# Changing a nanobody's interface with ribosomal protein uS8

The target, small ribosomal subunit protein uS8 from the Parcubacteria group: MTDPIRDMFTRIRNAQAVSKKTVTLPFSKFKWQILKVLKDEHYVEEFIRRGRKNKKFIEVVLGYDEESRPRISSIEPMSKQSRRMYWGVADMRPARSGMGIYVVSTSKGVMSSYVAKKMNVGGEVICEIW

The starting nanobody: QVQLVETGGGLVQAGGSLRLSCVASGGTFKIIAMGWFRQAPGKERDFVAGIRWSTGYTYYQDSVKGRFTISRDNAKNTVYLQMNSLKPEDTAVYYCKARILLLPRGGSILEVWGRGTLVTVSS

The predicted pose of the binder on its target:
Amino acid sequence: MTDPIRDMFTRIRNAQAVSKKTVTLPFSKFKWQILKVLKDEHYVEEFIRRGRKNKKFIEVVLGYDEESRPRISSIEPMSKQSRRMYWGVADMRPARSGMGIYVVSTSKGVMSSYVAKKMNVGGEVICEIW
Amino acid sequence: QVQLVETGGGLVQAGGSLRLSCVASGGTFKIIAMGWFRQAPGKERDFVAGIRWSTGYTYYQDSVKGRFTISRDNAKNTVYLQMNSLKPEDTAVYYCKARILLLPRGGSILEVWGRGTLVTVSS
């Protein structure tokens, strides 16, 4: 069984491994919301909806430095289809000593764990990124 | 190139206080996060405290909670560490670390270390 969100992370990792400028994903609102957080935190350069009304895709523009090193060093799923991971506000903690983020799905939207703490909401921990 | 410069280290008696500062400068950039680490003689460099720049969210190693306070001045690209109730075990070289986005758009994400500042707490 393929987890669509884990599939997205795998596609991004594979694209970075060969220094591709973009990666194309089947559209979903949840993927879109996750990518917004990644753009806001500067892990991806841009993401664009493409395709037709009934067959939509997301084109993700990846970022690299002058030495072709990718902006994302690690993207690790935290929640799995077989085992969801939830944090209350008190459980929110820094990723990689504060140099990374956790992406959290909350009742108020998808956001970083830092934003979730500030907004005083808990949620499902999707991934750790740095 | 972006540089981090720490100041405020020195010798202080147990129970005393020190305030460290770290200024990020050089070029055009945005700060994503900054933090303090320390390295005692013969030990690995350990996390002390950090701050996410946009949200102001702060976090601390358990051993310094309640004694140390991290803060920032966004306009000066400066992070501070107020260290109160200092103990001899706080003796270490304190390093500033930052995660930054170099500009213009499409620029690099870098993690940069400062040179360190020595804090010695005498008994």

The site centres on a target loop carrying R96, S97, G98 and M99. Target E41, H42, Y43 and R71 form one flank, and a helix with Y114, V115, K117 and K118 forms the other. The nanobody's CDR2 lies against that helix and the loop, while CDR3 reaches from the loop toward R71. Numbering is sequential along each chain, with no antibody scheme applied.

All structures and binding effects here are computed, not measured. Each mutant is made from, and compared with, the best design so far, called the reference. Residues belong to the nanobody unless marked as the target's.

## CDR2 and the tip of CDR3

The first mutant changes R to Y at position 52 and Y to F at position 57. R52 forms a salt bridge with target E41, hydrogen bonds to the target backbone at G98 and G100, and rests on target Y114. Y57 lies against target Y114 and K117. The mutant ranks far lower, and no reliable pose emerges. Losing arginine's charge is a plausible cause, but the changes cannot be separated.

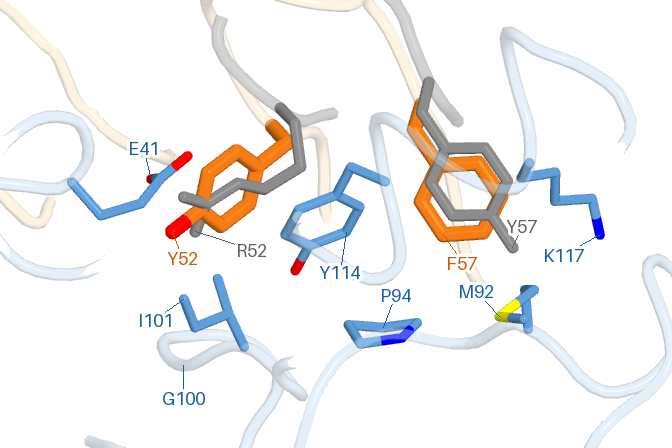
R to Y at 52 and Y to F at 57 near target E41, Y114 and K117, with old side chains gray, new ones orange and target residues blue. These views use one predicted model apiece and draw its polar contacts as dashes; the text goes by what most predictions agree on, which may be fewer bonds.

Next come Y to H at position 59 and R to Q at position 105. Y59 covers target P94, S97 and G98, bonding to the backbone of the last two, while R105 only grazes target E45. The predicted effect is strongly negative. H59 loses the bond to target S97 and the packing on G98, and Q105 finds no steady partner. The smaller ring may cover the loop less well, though either change could be responsible.

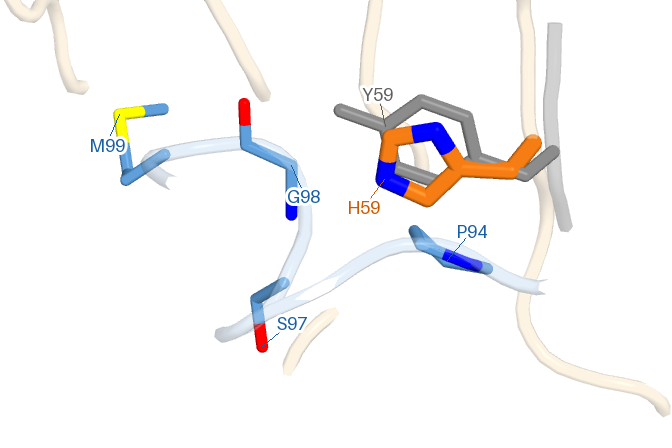
Y to H at 59, beside target P94, S97 and G98.

Another mutant pairs Y to K at position 57 with G to L at position 106. Y57 leans on the target helix, and G106 skims target E45, Y64 and R71. It ranks much worse, with no dependable pose to inspect. Lysine might be repelled by target K117, or leucine might strain the CDR3 turn.

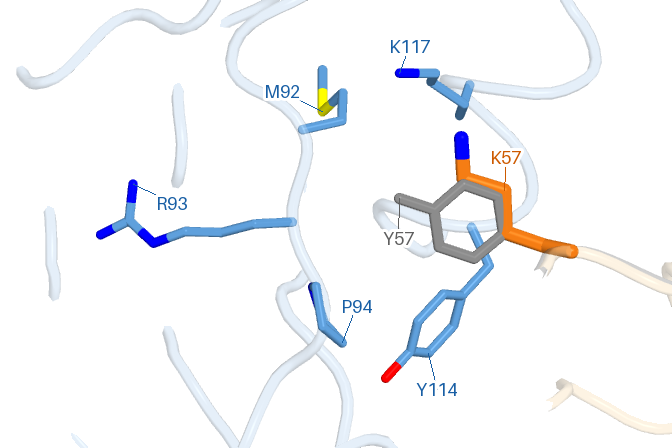
Y to K at 57, laid onto the reference pose near target P94, Y114 and K117.

## Around target S97 and M99

A33 in CDR1 sits against target M99. With A to V at position 33, the modelled interaction gets weaker. Valine still touches the methionine, but R99 loses its bond to that residue's backbone and Y59 loses its packing on target S97, each finding other contacts. The branched side chain probably nudges its neighbours out of place.

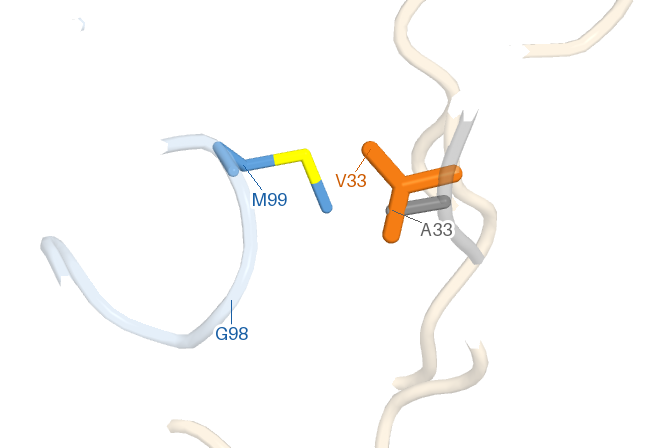
A to V at 33, next to target G98 and M99.

R99 packs against target M99 and bonds to its backbone, close to the like charge of target R96. Changing R to K at position 99 leaves the ranking about level. Lysine keeps both M99 contacts, avoids the close approach to R96 and bonds to target Y43, so it seems a fair substitute. The reference stays.

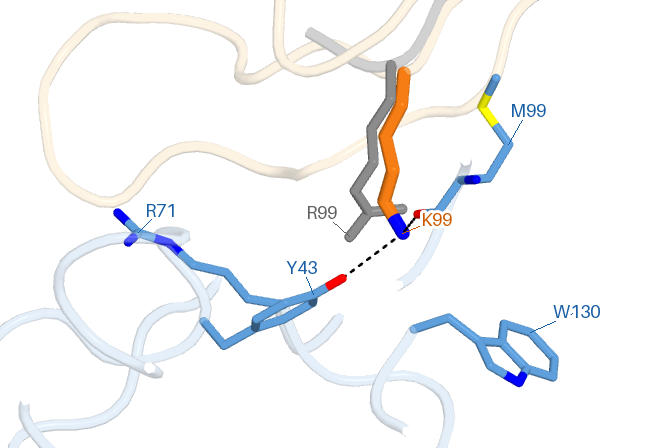
R to K at 99, among target Y43, R71 and M99.

Y to F at position 59 removes the hydroxyl that bonds to the target backbone at S97 and G98. The predicted effect is roughly neutral, and the change is not kept. Phenylalanine still covers target P94, S97 and G98, suggesting that the ring matters more than the hydrogen bonds.

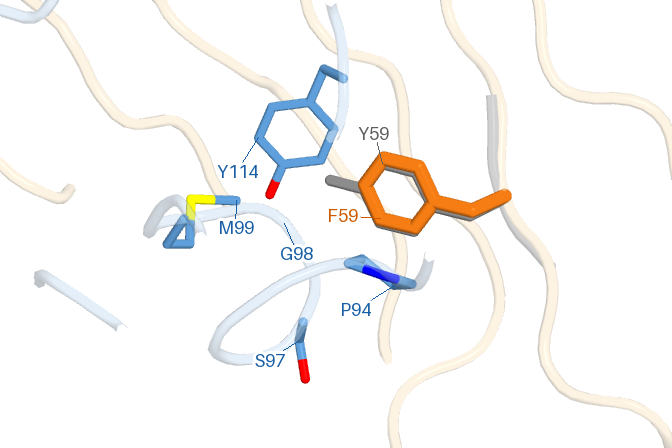
Y to F at 59, over target P94, S97 and G98.

The following mutant has Y to S at position 57 and R to Y at position 99, replacing residues that touch the target helix and target M99, respectively. It is expected to reduce affinity sharply, and the modelled pose is too uncertain to read. Serine may be too small to cover target Y114, or tyrosine too rigid to fit beside target M99.

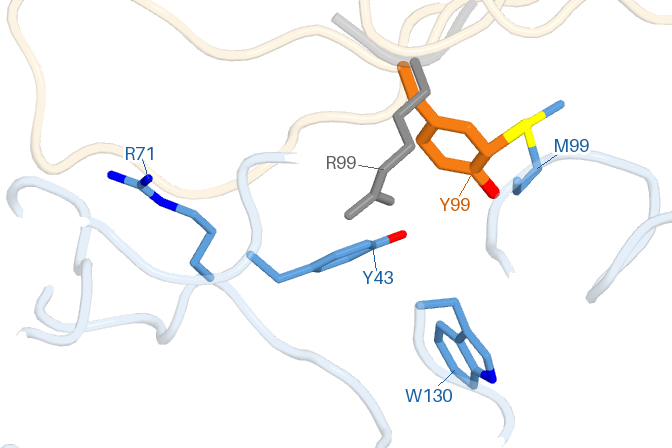
R to Y at 99, with target Y43, R71, M99 and W130.

E111 makes a salt bridge with target R96 and touches target M99. On its own, E to H at position 111 ranks far lower and yields no convincing pose. The acid probably does real work: K97 and R99 both sit near target R96, and E111 may offset that cluster of positive charge.

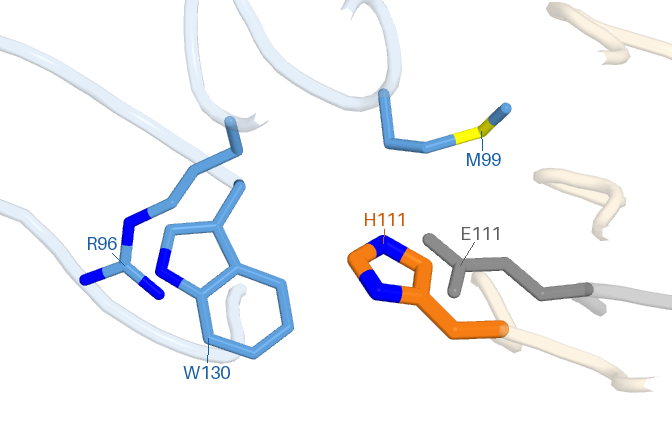
E to H at 111, near target R96, M99 and W130.

## CDR3 along target H42, Y43 and R71

L101 rests on target H42. The mutant with L to Y at position 101 ranks higher and becomes the reference. Tyrosine keeps that contact, and R99 now packs against target Y43. An aromatic ring may offer the histidine a broader, flatter surface than leucine does.

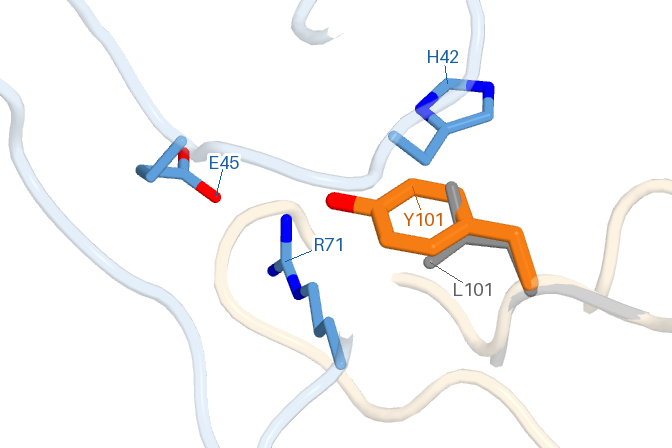
L to Y at 101, beside target H42, E45 and R71.

Then come G to A at position 35 and R to K at position 99. G35 only brushes target M99, while R99 touches target Y43 and M99. The predicted effect is positive, and both changes are carried forward. A35 lightly meets target S97 and M99, K99 bonds to target Y43, and I109 gains packing on that tyrosine. Lysine alone was neutral in an earlier reference, which hints at a role for alanine, but alanine is never tested alone.

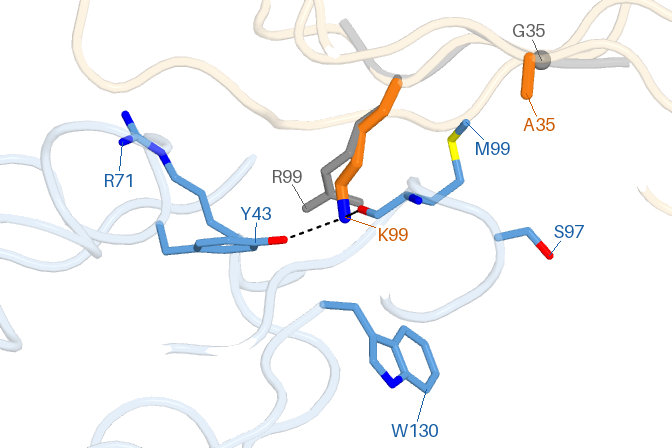
R to K at 99 and G to A at 35, around target Y43, S97 and M99.

Now K to S at position 99 accompanies G to I at position 106. K99 holds target Y43 and M99, and G106 bonds to target E45 through its backbone. The modelled interaction gets much weaker. I106 engages target R71, but S99 hardly reaches target M99, and Y59 loses target S97. Serine looks too short, although isoleucine may share the blame.

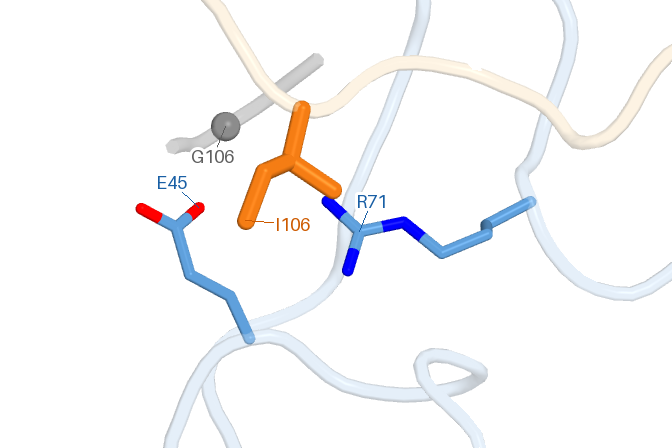
G to I at 106, near target E45 and R71.

The next mutant combines R to Y at position 52 with R to D at position 105. In this reference, R52 pairs with target E41, and R105 with target E45 and E46. It ranks far worse. Y52 keeps only the packing on target Y114, and D105 has no lasting contact. Both changes remove a positive charge facing target acids, a likely reason for the drop.

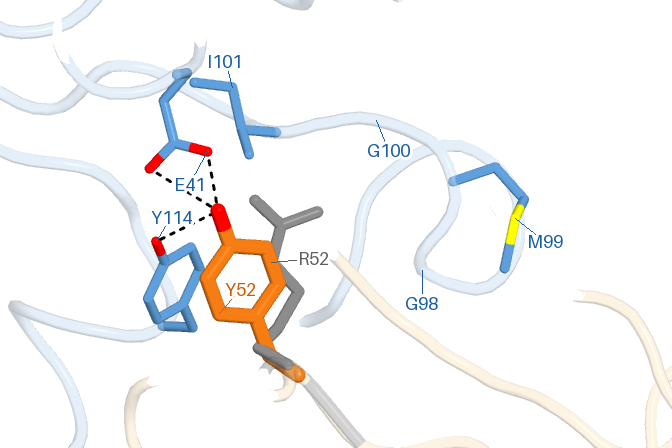
R to Y at 52, among target E41, G98 and Y114.

K to S at position 99 returns, with G to R at position 107. K99 touches target Y43 and M99, and the G107 backbone bonds to target R71. A large loss of affinity is predicted. R107 keeps the backbone bond and adds a salt bridge to target E45, while S99 again scarcely meets target M99. The shared serine is the natural suspect, though it is not isolated.

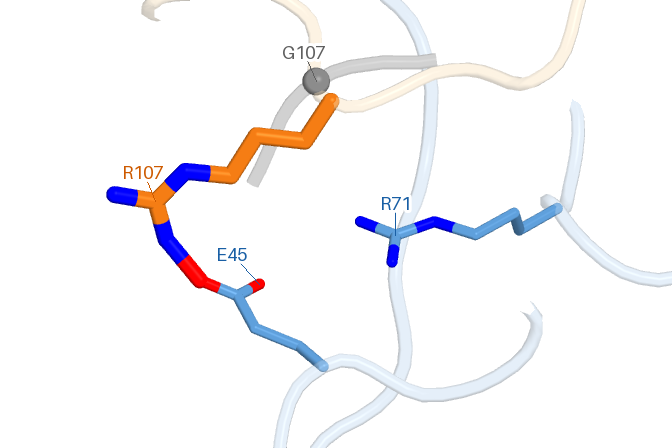
G to R at 107, beside target E45 and R71.

## The flanks at target Y114 and H42

T55 bonds through its backbone to target K118, and I109 packs against target H42, Y43 and R71. T to I at position 55 with I to L at position 109 is expected to enhance affinity, and this mutant becomes the reference. I55 keeps the backbone bond and adds packing on target Y114 and V115. L109 retains target H42 and Y43, while K99 loses its bond to Y43. Extra nonpolar cover on the helix could explain the gain, but credit belongs to the pair.

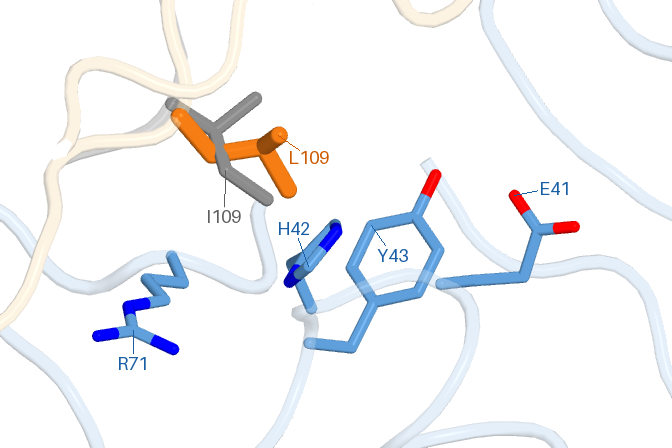
I to L at 109, against target H42, Y43 and R71.

Another pairing is K to Q at position 99 and G to F at position 107, which contact target M99 and R71, respectively. It ranks lower. Q99 preserves lysine's contacts and F107 adds packing on target E45 and R71, but G106 loses its bond to target R71 and L109 leaves target H42. The bulky ring may distort the turn, or the lost charge may matter.

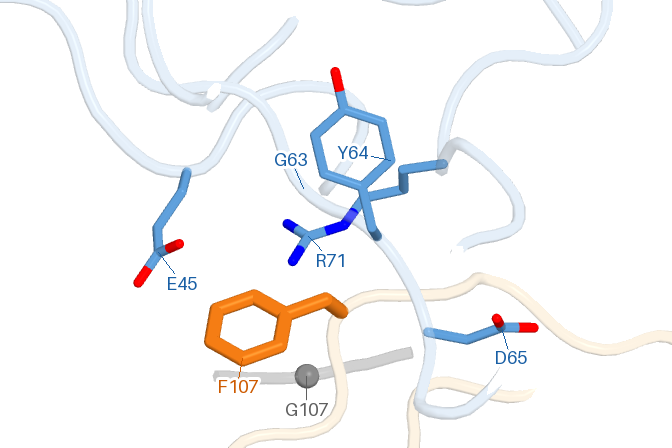
G to F at 107, near target E45, Y64 and R71.

I to G at position 55 and L to G at position 109 remove side chains that cover target Y114 and V115 on one flank and H42 and Y43 on the other. The predicted effect is heavily negative. G55 just grazes target K118, G109 has no steady contact, and Y59 loses target S97. Lost packing and looser loops probably both contribute.

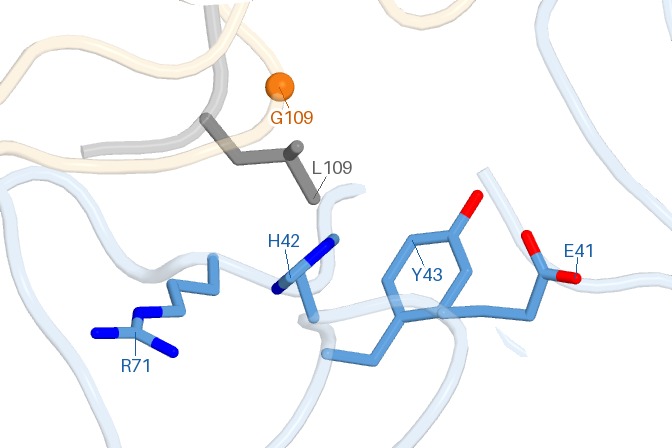
L to G at 109, by target H42, Y43 and R71.

K30 in CDR1 makes only glancing contact with target H42. With K to D at position 30, the ranking is essentially unchanged and the reference stays. Aspartate has no steady partner, so this position seems peripheral.

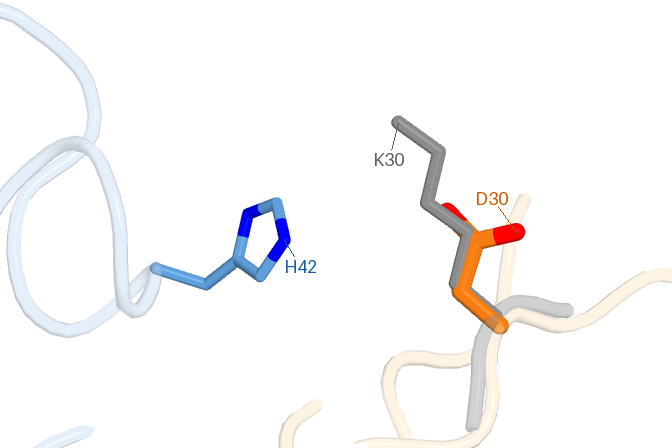
K to D at 30, near target H42.

R to Y at position 52 appears with G to E at position 106. R52 engages target E41, G98 and Y114, and the G106 backbone bonds to target R71. The mutant ranks worse. Y52 hydrogen bonds to target E41 and packs against target I101 and Y114, but the salt bridge is gone, and E106 only skims target Y64 and R71. The new contacts apparently fail to make up for those lost.

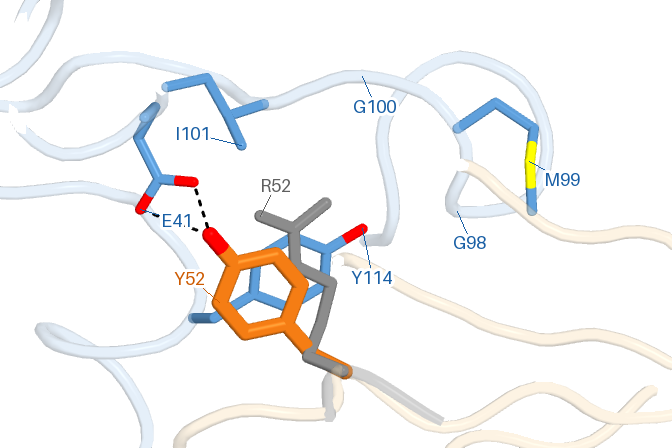
R to Y at 52, with target E41, I101 and Y114.

## What this target wants

The best design carries A35, I55, K99, Y101 and L109. It ranks far higher than the start and has a confidently predicted interface.

Its sequence: QVQLVETGGGLVQAGGSLRLSCVASGGTFKIIAMAWFRQAPGKERDFVAGIRWSIGYTYYQDSVKGRFTISRDNAKNTVYLQMNSLKPEDTAVYYCKAKIYLLPRGGSLLEVWGRGTLVTVSS

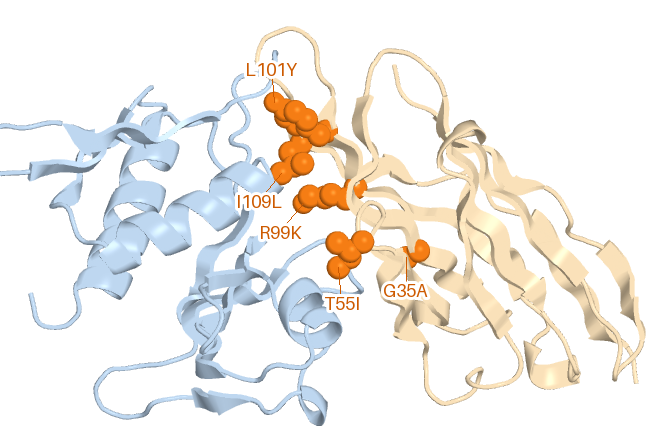
The final complex, with the target pale blue, the nanobody pale orange and side chains that differ from the start as orange spheres.

At the central target loop, the predictions favor a six-membered aromatic ring at position 59, framework F37 and F47 against target S97, and a long basic side chain at 99 along target M99. They also favor matched charges: E111 opposite target R96, and R52 opposite target E41.

On the flanks, they favor nonpolar and aromatic cover, with I55 and Y57 on the helix around target Y114, and Y101 and L109 around target H42 and Y43. Glycines at 106 and 107 offer backbone bonds to target R71, and R105 ends up paired with target E66.

The predictions argue against valine at 33 and histidine at 111. Every mutant that replaces R52, Y57, R105 or either of those glycines, or puts serine at 99, also ranks lower, but each carries a second change, so those warnings are less certain.